Design review of an antibody Fv against a bacterial WYL domain-containing protein

Target sequence: MAVNVQMLVTDQLDLGQIRAAIRNRVKLRLVYSDQAGEASERIIWPIGVVYFEAVRLVVGWCELRQDFRHFRTDRIQQVTFLSEVYAAQTCDLLRAWREAEARKNACQVIRSVALEQEVLL

Starting Fv: VH: QVQLVESGGGVVKPGGSLRVSCVVSGFTPLLYSDHWVRQAPGKGLEWVSSILFDGSIINYAESVKGRFTISRDNAKNSLYLQMNSLRAEDTAVYYCARSIPAIGSGIFLDPWGQGTLVTVSS VL: QAVVTQPPSVSGAPGQRVIISCTGSGSNIGDDDGVHWYQQLPGTAPKLLIYGNNERPSGVPDRFSGSKSGTSASLAITGLQAEDEADYYCQSSDSRGNLVFGGGTKLTVL

Structure prediction before any mutation:
């Protein structure tokens, strides 16, 4: 793990590298602070970068939670670009993301953001 | 409309082995995980093991690590639990269940199979 | 060995409201994972009742509701009916992604 590289990315997260990871289906390891400030490590399959109000989000399949999660870029303490790739194709994962959103009754903001991402494809 | 049916339960002596199976029918989503959950007679639910749809992530409860092996044959739509070195405390109904993502919810199990009884008895 | 605690039993008369609690720690209930609830009628497999703290799957009546606060979660059942007599389990995941069930609560309808 390259801590110095991750700290640089955390301060000025390089969305270009994130977008390249999405294109190449590269897994990411994040050190992420939740709303309570508790840090945890997540391995994710990144599928998109979305903008919501003043916040940028990295959208990915989180291996720990076996769920799609939306990671605020200002709460990512470290990003490691892993050598591992995920097999599922981005278009299939985006479809699965929309299906998972439809199963959730209370997610109005996320549904809005997903529509914007769909248009950009 | 996904259905899960377990089989392979039976009576086995302590130290013995048994394999239970779960056949899945109906729609198969892209992302899911499959789970074994057991329930000893008159007791509560205990999670045993899980496997991601592509086999890349496997987890076990501490009580079964080293003795049980979960596996999946996607061509047969089948989930397996190989149980070795069985003990009396492994006596339970074994359920298979599936988790399909709903954003932000984490891992929840729906649907469940009907269960298959494993009895470990001398 | 994560422990999630539920009362062993609760009871109520028809039409009343009951609450079943589910208490754990910061590594299972108090983390960023959801809490889920299952109903198990006698002699049957468990059935999903609530997921993601407060969501109801299709077909579950709105008299079932869930909430989570801190290291505790609750299932509320209003308008209690005889067919609600069952065992109820909460479930979350721990910090390693292993599933953790509560010990179960037997609901008796008086």
């Amino acid at each position: 793990m390259a801590v110095n590289v991750q700290m640089l990315v955390t301060d000025q997260l390089d969305l270009g590298q994130i977008r390249a990871a999405i294109r190449n289906r590269v897994k990411l390891r994040l050190v992420y602070s939740d709303q309570a400030g508790e840090a945890s490590e997540r391995i994710i399959w990144p599928i998109g970068v979305v903008y919501f109000e003043a916040v940028r989000l990295v959208v990915g399949w989180c291996e720990l939670r076996q769920d799609f999660r939306h990671f605020r870029t200002d709460r990512i303490q470290q990003v490691t670009f892993l050598s591992e790739v995920y097999a599922a194709q981005t278009c299939d994962l985006l479809r699965a993301w929309r299906e998972a959103e439809a199963r959730k009754n209370a997610c109005q903001v996320i549904r809005s953001v997903a529509l914007e991402q769909e248009v950009l494809l | 409309q996904v259905q899960l049916v377990e089989s392979g339960g039976g009576v086995v002596k302590p130290g013995g082995s048994l394999r239970v199976s779960c056949v899945v029918s109906g729609f198969t989503p892209l992302l899911y995980s499959d789970h074994w959950v057991r329930q000893a007679p008159g007791k509560g639910l205990e999670w045993v093991s899980s496997i991601l749809f592509d086999g890349s992530i496997i987890n076990y409860a501490e009580s079964v690590k080293g003795r049980f092996t979960i596996s999946r044959d996607n061509a047969k739509n089948s989930l397996y639990l190989q149980m070795n070195s069985l003990r009396a405390e492994d006596t339970a109904v074994y359920y298979c269940a599936r988790s399909i993502p709903a954003i932000g919810s984490g891992i929840f199990l729906d649907p469940w199979g009907q269960g298959t009884l494993v009895t470990v008895s001398s | 060995q994560a422990v999630v605690t539920q009362p062993p039993s609760v009871s109520g008369a028809p039409g009343q409201r009951v609450i079943i609690s589910c208490t754990g720690s910061g590594s299972n209930i108090g983390d960023d994972d959801g809490v889920h609830w299952y109903q198990q009628l006698p002699g049957t497999a468990p059935k999903l009742l609530i997921y993601g703290n407060n969501e109801r799957p299709s077909g579950v009546p709105d008299r079932f509701s869930g909430s989570k606060s801190g290291t505790s979660a609750s299932l509320a059942i209003t308008g209690l009916q005889a067919e609600d007599e069952a065992d109820y389990y909460c479930q979350s995941s721990d910090s390693r992604g292993n599933l953790v069930f509560g010990g179960g609560t037997k609901l008796t309808v008086l």

The site on the target combined strand residues (Arg42, Trp45, Trp61 and Gln66 to His70), the loop from Glu63 to Arg65, and a helical surface from Asp92 to Lys104. The heavy chain covered the hydrophobic parts, while light-chain aspartates faced arginines. Numbering runs sequentially along each chain, and residues not marked heavy or light belong to the target. All structures and binding effects were computed, not measured, and may be mistaken.

The first design put glycine in place of heavy Ala102, a CDR-H3 residue that rested against Arg103. When it was introduced into the starting Fv, predicted binding improved. Heavy Gly102 and Gly104 both gained backbone hydrogen bonds with the backbone of Phe68, while heavy Ile103 gave up one to Ala100. Glycine's small size and flexibility probably let the loop settle along the target's strand. This became the best design so far.

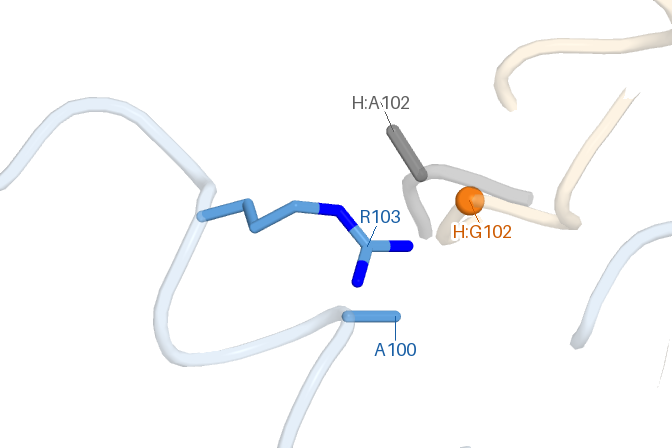
Glycine in place of heavy Ala102 near target Ala100 and Arg103, with the old side chain gray, the new one orange and target residues blue. Here and below, any dashes link polar atoms that lie close in one sampled model; some don't hold up in repeat predictions, and the text doesn't count them.

Next came methionine in place of light Ser93, which only grazed Arg65 from CDR-L3. Predicted binding stayed put. Methionine lay against Arg65 and hydrogen-bonded to it through the backbone, but light Asp32 lost its salt bridge to that arginine. The gains and losses may have cancelled, and serine was kept.

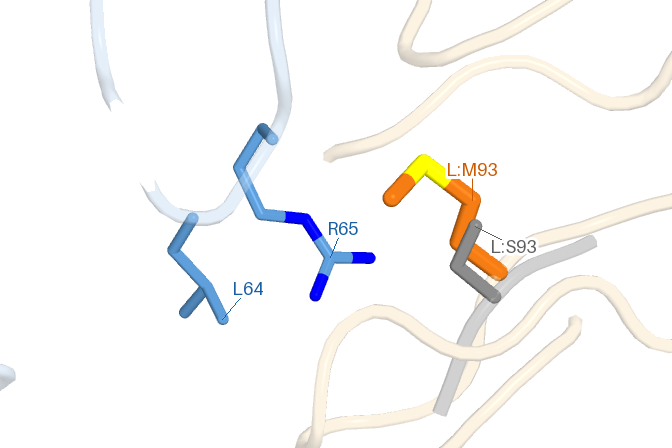
Methionine in place of light Ser93, with target Leu64 and Arg65.

Glutamine was tried in place of light Asp94, whose backbone hydrogen-bonded to Arg65. Under this variant, the modelled interaction was essentially unaffected. Glutamine hardly reached Arg65, and the salt bridge from light Asp31 to that residue also went. Neither contact appeared decisive, and aspartate stayed.

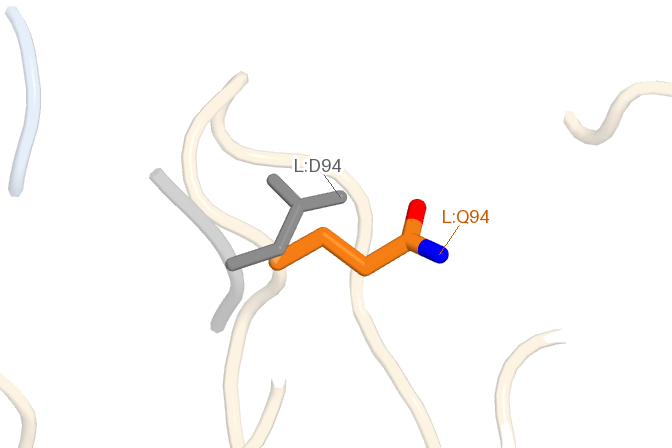
Glutamine in place of light Asp94, with no target residue close enough to be drawn.

Tryptophan was then examined in place of heavy Gly102, which paired with the backbone of Phe68. Predicted binding was diminished by it. The ring leaned on Arg103, as alanine had, and the bond from this position to Phe68 disappeared. A side chain here seemed to hinder the loop's approach to the strand, so glycine remained.

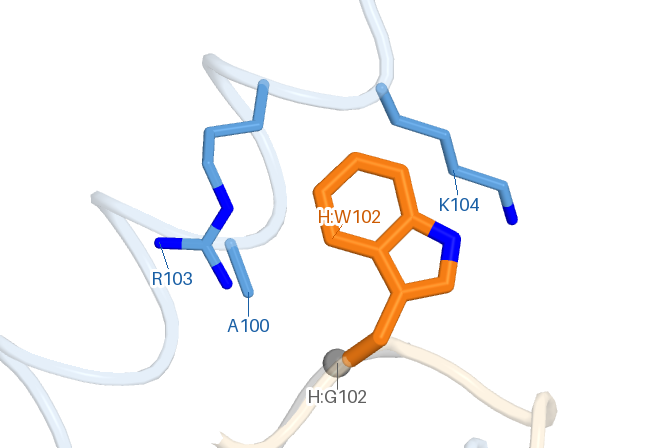
Tryptophan in place of heavy Gly102, with target Ala100, Arg103 and Lys104.

Another design had tryptophan in place of heavy Ile103, which nestled among Phe68, Trp97, Ala100, Glu101 and Lys104. All told, this variant was predicted to bind more weakly. Tryptophan still met Phe68 and Ala100 and added a backbone hydrogen bond to Asp67, but lost the other contacts, and heavy Pro101 came away from Phe68 and Arg103. The ring was probably too large for the space between strand and helix, and it was dropped.

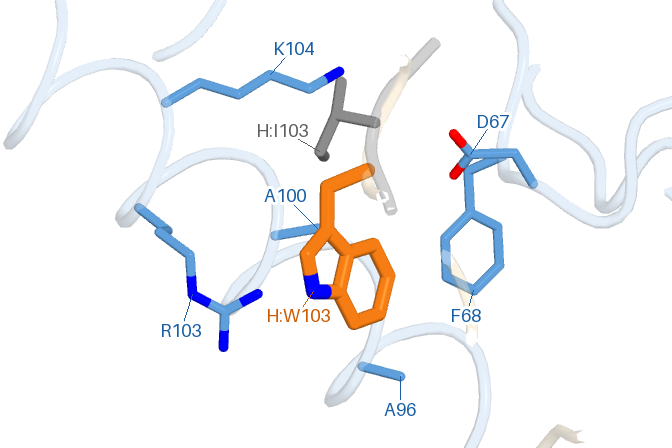
Tryptophan in place of heavy Ile103, with the old binder laid onto the new pose and target Asp67, Phe68, Ala96, Ala100, Arg103 and Lys104 drawn.

Phenylalanine in place of the same heavy Ile103 put a smaller ring at that position between Phe68 and the helix. It weakened computed binding. Of isoleucine's partners only Ala100 remained, and although a backbone hydrogen bond to Asp67 formed, heavy Gly102 lost its bond to Phe68. Hydrophobicity alone was apparently not enough without a compact, branched shape. Isoleucine was retained.

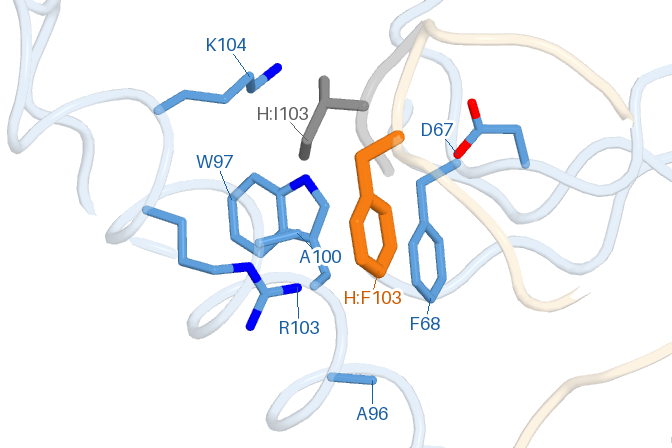
Phenylalanine in place of heavy Ile103, with target Asp67, Phe68, Ala96, Trp97, Ala100, Arg103 and Lys104.

Tryptophan was placed at heavy Pro101, which touched Trp61 and Phe68 and hydrogen-bonded to Arg103 through its backbone. When this replacement entered the best design so far, predicted binding declined sharply. The new residue kept only Trp61. Heavy Gly102 lost its bond to Phe68, and heavy Ile103 left Trp97 and Glu101. The spread of the damage suggested that proline shaped the loop for its neighbours, and it stayed.

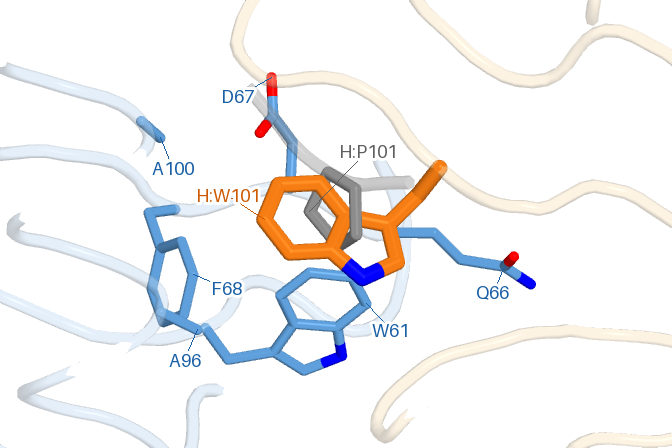
Tryptophan in place of heavy Pro101, with target Trp61, Gln66, Asp67, Phe68, Ala96 and Ala100.

In CDR-H2, phenylalanine went in place of heavy Ile57, which lay against Glu63. Computed binding stayed about level. The ring reached Gln66 as well, but heavy Ser33 lost its hydrogen bond to that glutamine, and heavy Leu52 and Phe53 parted from Trp61 and Trp45, respectively. The larger residue seemed to trade contacts without a net gain and was not adopted.

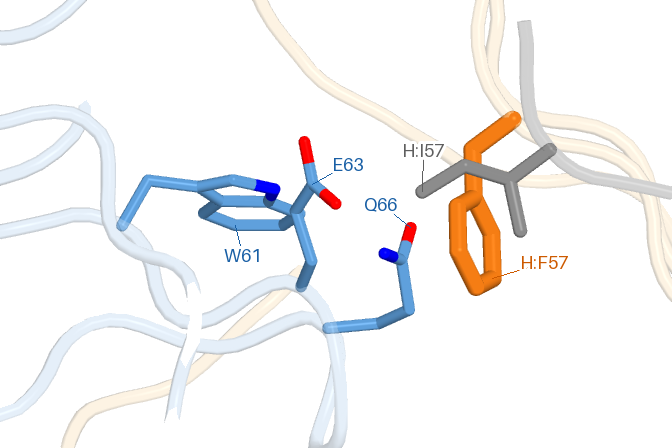
Phenylalanine in place of heavy Ile57, with target Trp61, Glu63 and Gln66.

Arginine was tried in place of heavy Ile103, whose contacts included Phe68, Trp97 and the acidic Glu101. Under this variant, the modelled interaction was disfavoured. The new arginine formed no salt bridge with Glu101 and sat near the like charge of the target's Arg103. Isoleucine's packing vanished, along with the bond from heavy Gly102 to Phe68. Repulsion probably compounded the poor fit also seen with the aromatic rings, and isoleucine remained.

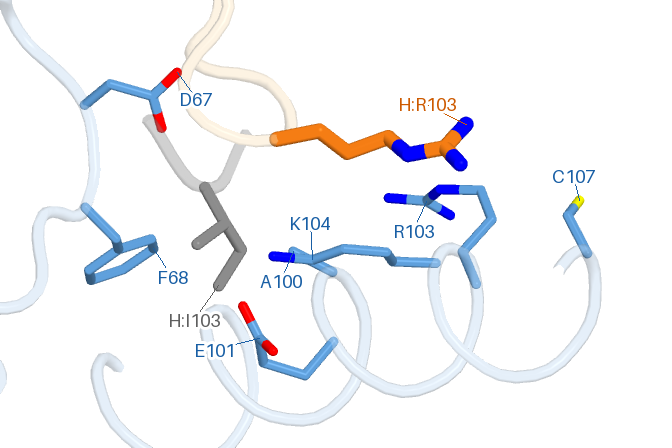
Arginine in place of heavy Ile103, with target Asp67, Phe68, Ala100, Glu101, Arg103, Lys104 and Cys107.

Phenylalanine was examined in place of light Tyr51, a framework residue that by then only brushed Arg103. Predicted binding was much the same. Without the hydroxyl, the residue made no lasting contact with the target, suggesting that this group had been contributing little. Tyrosine was left in place.

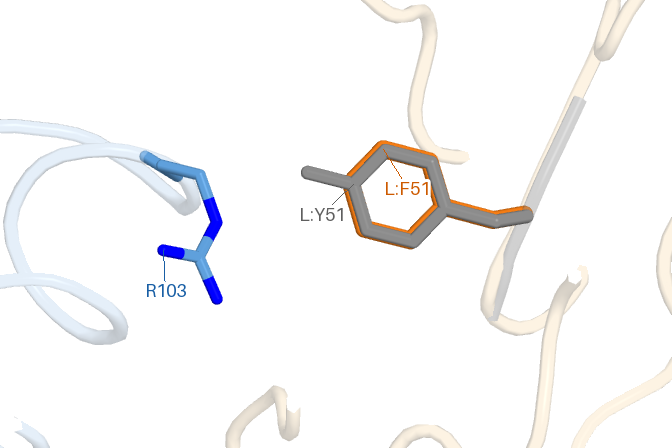
Phenylalanine in place of light Tyr51, with target Arg103.

Valine in place of heavy Pro101 offered a side chain of similar size where proline met Trp61, Phe68 and Arg103. All told, this variant was expected to bind far more weakly. Valine touched Trp61 and Gln66, and the backbone of heavy Gly102 switched partners from Phe68 to Gln66. Since both a small and a large replacement disrupted that pairing, proline's restraint of the backbone was probably what counted. Proline was kept.

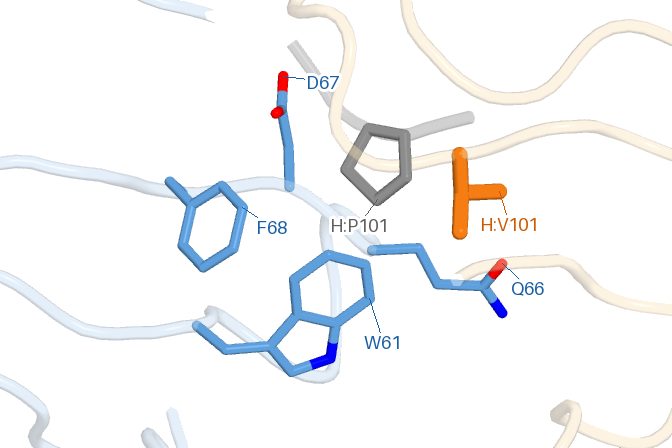
Valine in place of heavy Pro101, with target Trp61, Gln66, Asp67 and Phe68.

Phenylalanine in place of heavy Leu52, a CDR-H2 residue resting on Trp61, left predicted binding roughly unchanged. The ring contacted both Trp45 and Trp61, but heavy Phe53 lost Trp45 and heavy Leu31 lost Phe68. It seemed mostly to take over surface that a neighbour had covered, and leucine stayed.

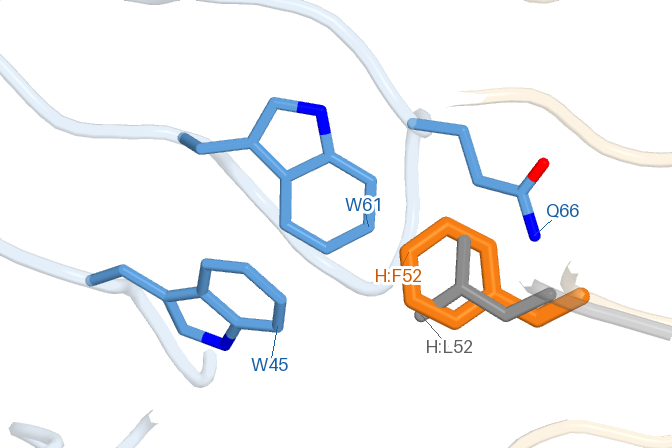
Phenylalanine in place of heavy Leu52, with target Trp45, Trp61 and Gln66.

In CDR-H1, isoleucine went in place of heavy Leu31, which touched Trp45, Trp61, Phe68 and Leu93. When it was introduced, predicted binding improved. Isoleucine retained only Trp61 and Leu93, so the contacts did not explain the gain. Branching nearer the backbone may have suited the loop or this hydrophobic patch better. This became the best design so far, carrying heavy Gly102 with it.

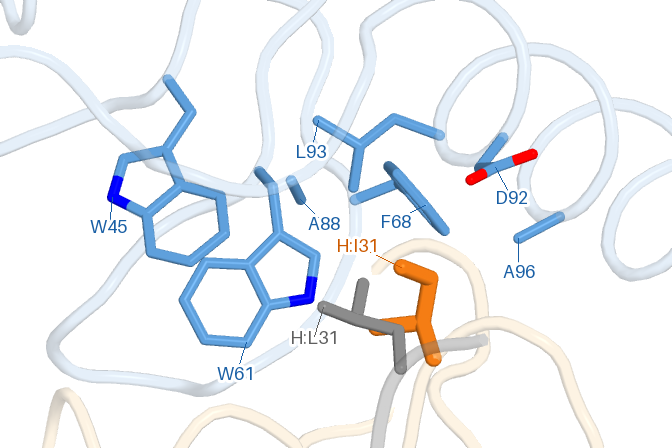
Isoleucine in place of heavy Leu31, with target Trp45, Trp61, Phe68, Ala88, Asp92, Leu93 and Ala96.

Serine was then put in place of heavy Pro29, a CDR-H1 residue with no consistent target contact. Computed binding went up. Serine made no steady contact either, but heavy Ile31 gained Asp92 and heavy Ile100 gained Arg103. The effect was presumably indirect, perhaps because a freer backbone let CDR-H1 adjust to the helix. The replacement was kept.

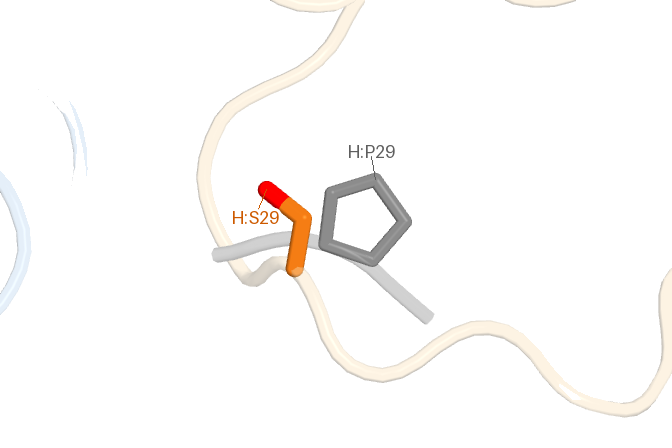
Serine in place of heavy Pro29, with no target residue close enough to be drawn.

The best design overall thus carried heavy Ser29, Ile31 and Gly102, with the light chain unchanged. It was predicted to bind far better than the starting Fv, and its interface was modelled with confidence.

Final Fv: VH: QVQLVESGGGVVKPGGSLRVSCVVSGFTSLIYSDHWVRQAPGKGLEWVSSILFDGSIINYAESVKGRFTISRDNAKNSLYLQMNSLRAEDTAVYYCARSIPGIGSGIFLDPWGQGTLVTVSS VL: QAVVTQPPSVSGAPGQRVIISCTGSGSNIGDDDGVHWYQQLPGTAPKLLIYGNNERPSGVPDRFSGSKSGTSASLAITGLQAEDEADYYCQSSDSRGNLVFGGGTKLTVL

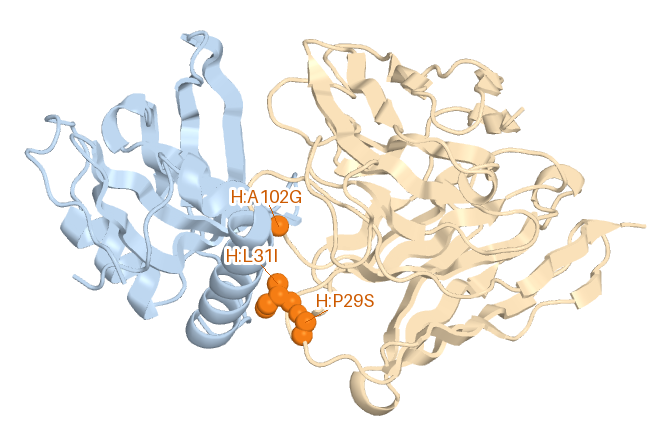
The whole final complex, with the target pale blue, the binder pale orange and the side chains that differ from the start as orange spheres.

Against this target, the predictions favoured a CDR-H3 able to lay its backbone along Asp67 and Phe68. That called for proline at heavy 101, glycine at heavy 102 and a compact hydrophobic isoleucine at heavy 103, facing Trp97, Ala100 and Glu101. They also favoured isoleucine at heavy 31 against Leu93 and its helix, with serine preferred to proline at heavy 29. Hydrophobic residues at heavy 52, 53 and 57 covered Trp45 and Trp61, though enlarging 52 or 57 brought no predicted gain. Light Asp32 and Asp33 supplied negative charge for the basic patch around Arg65 and were never themselves replaced, while the changes at light 51, 93 and 94 made little difference. The predictions argued against bulk at heavy 102, aromatic rings or arginine at heavy 103 and, most strongly, the loss of heavy Pro101.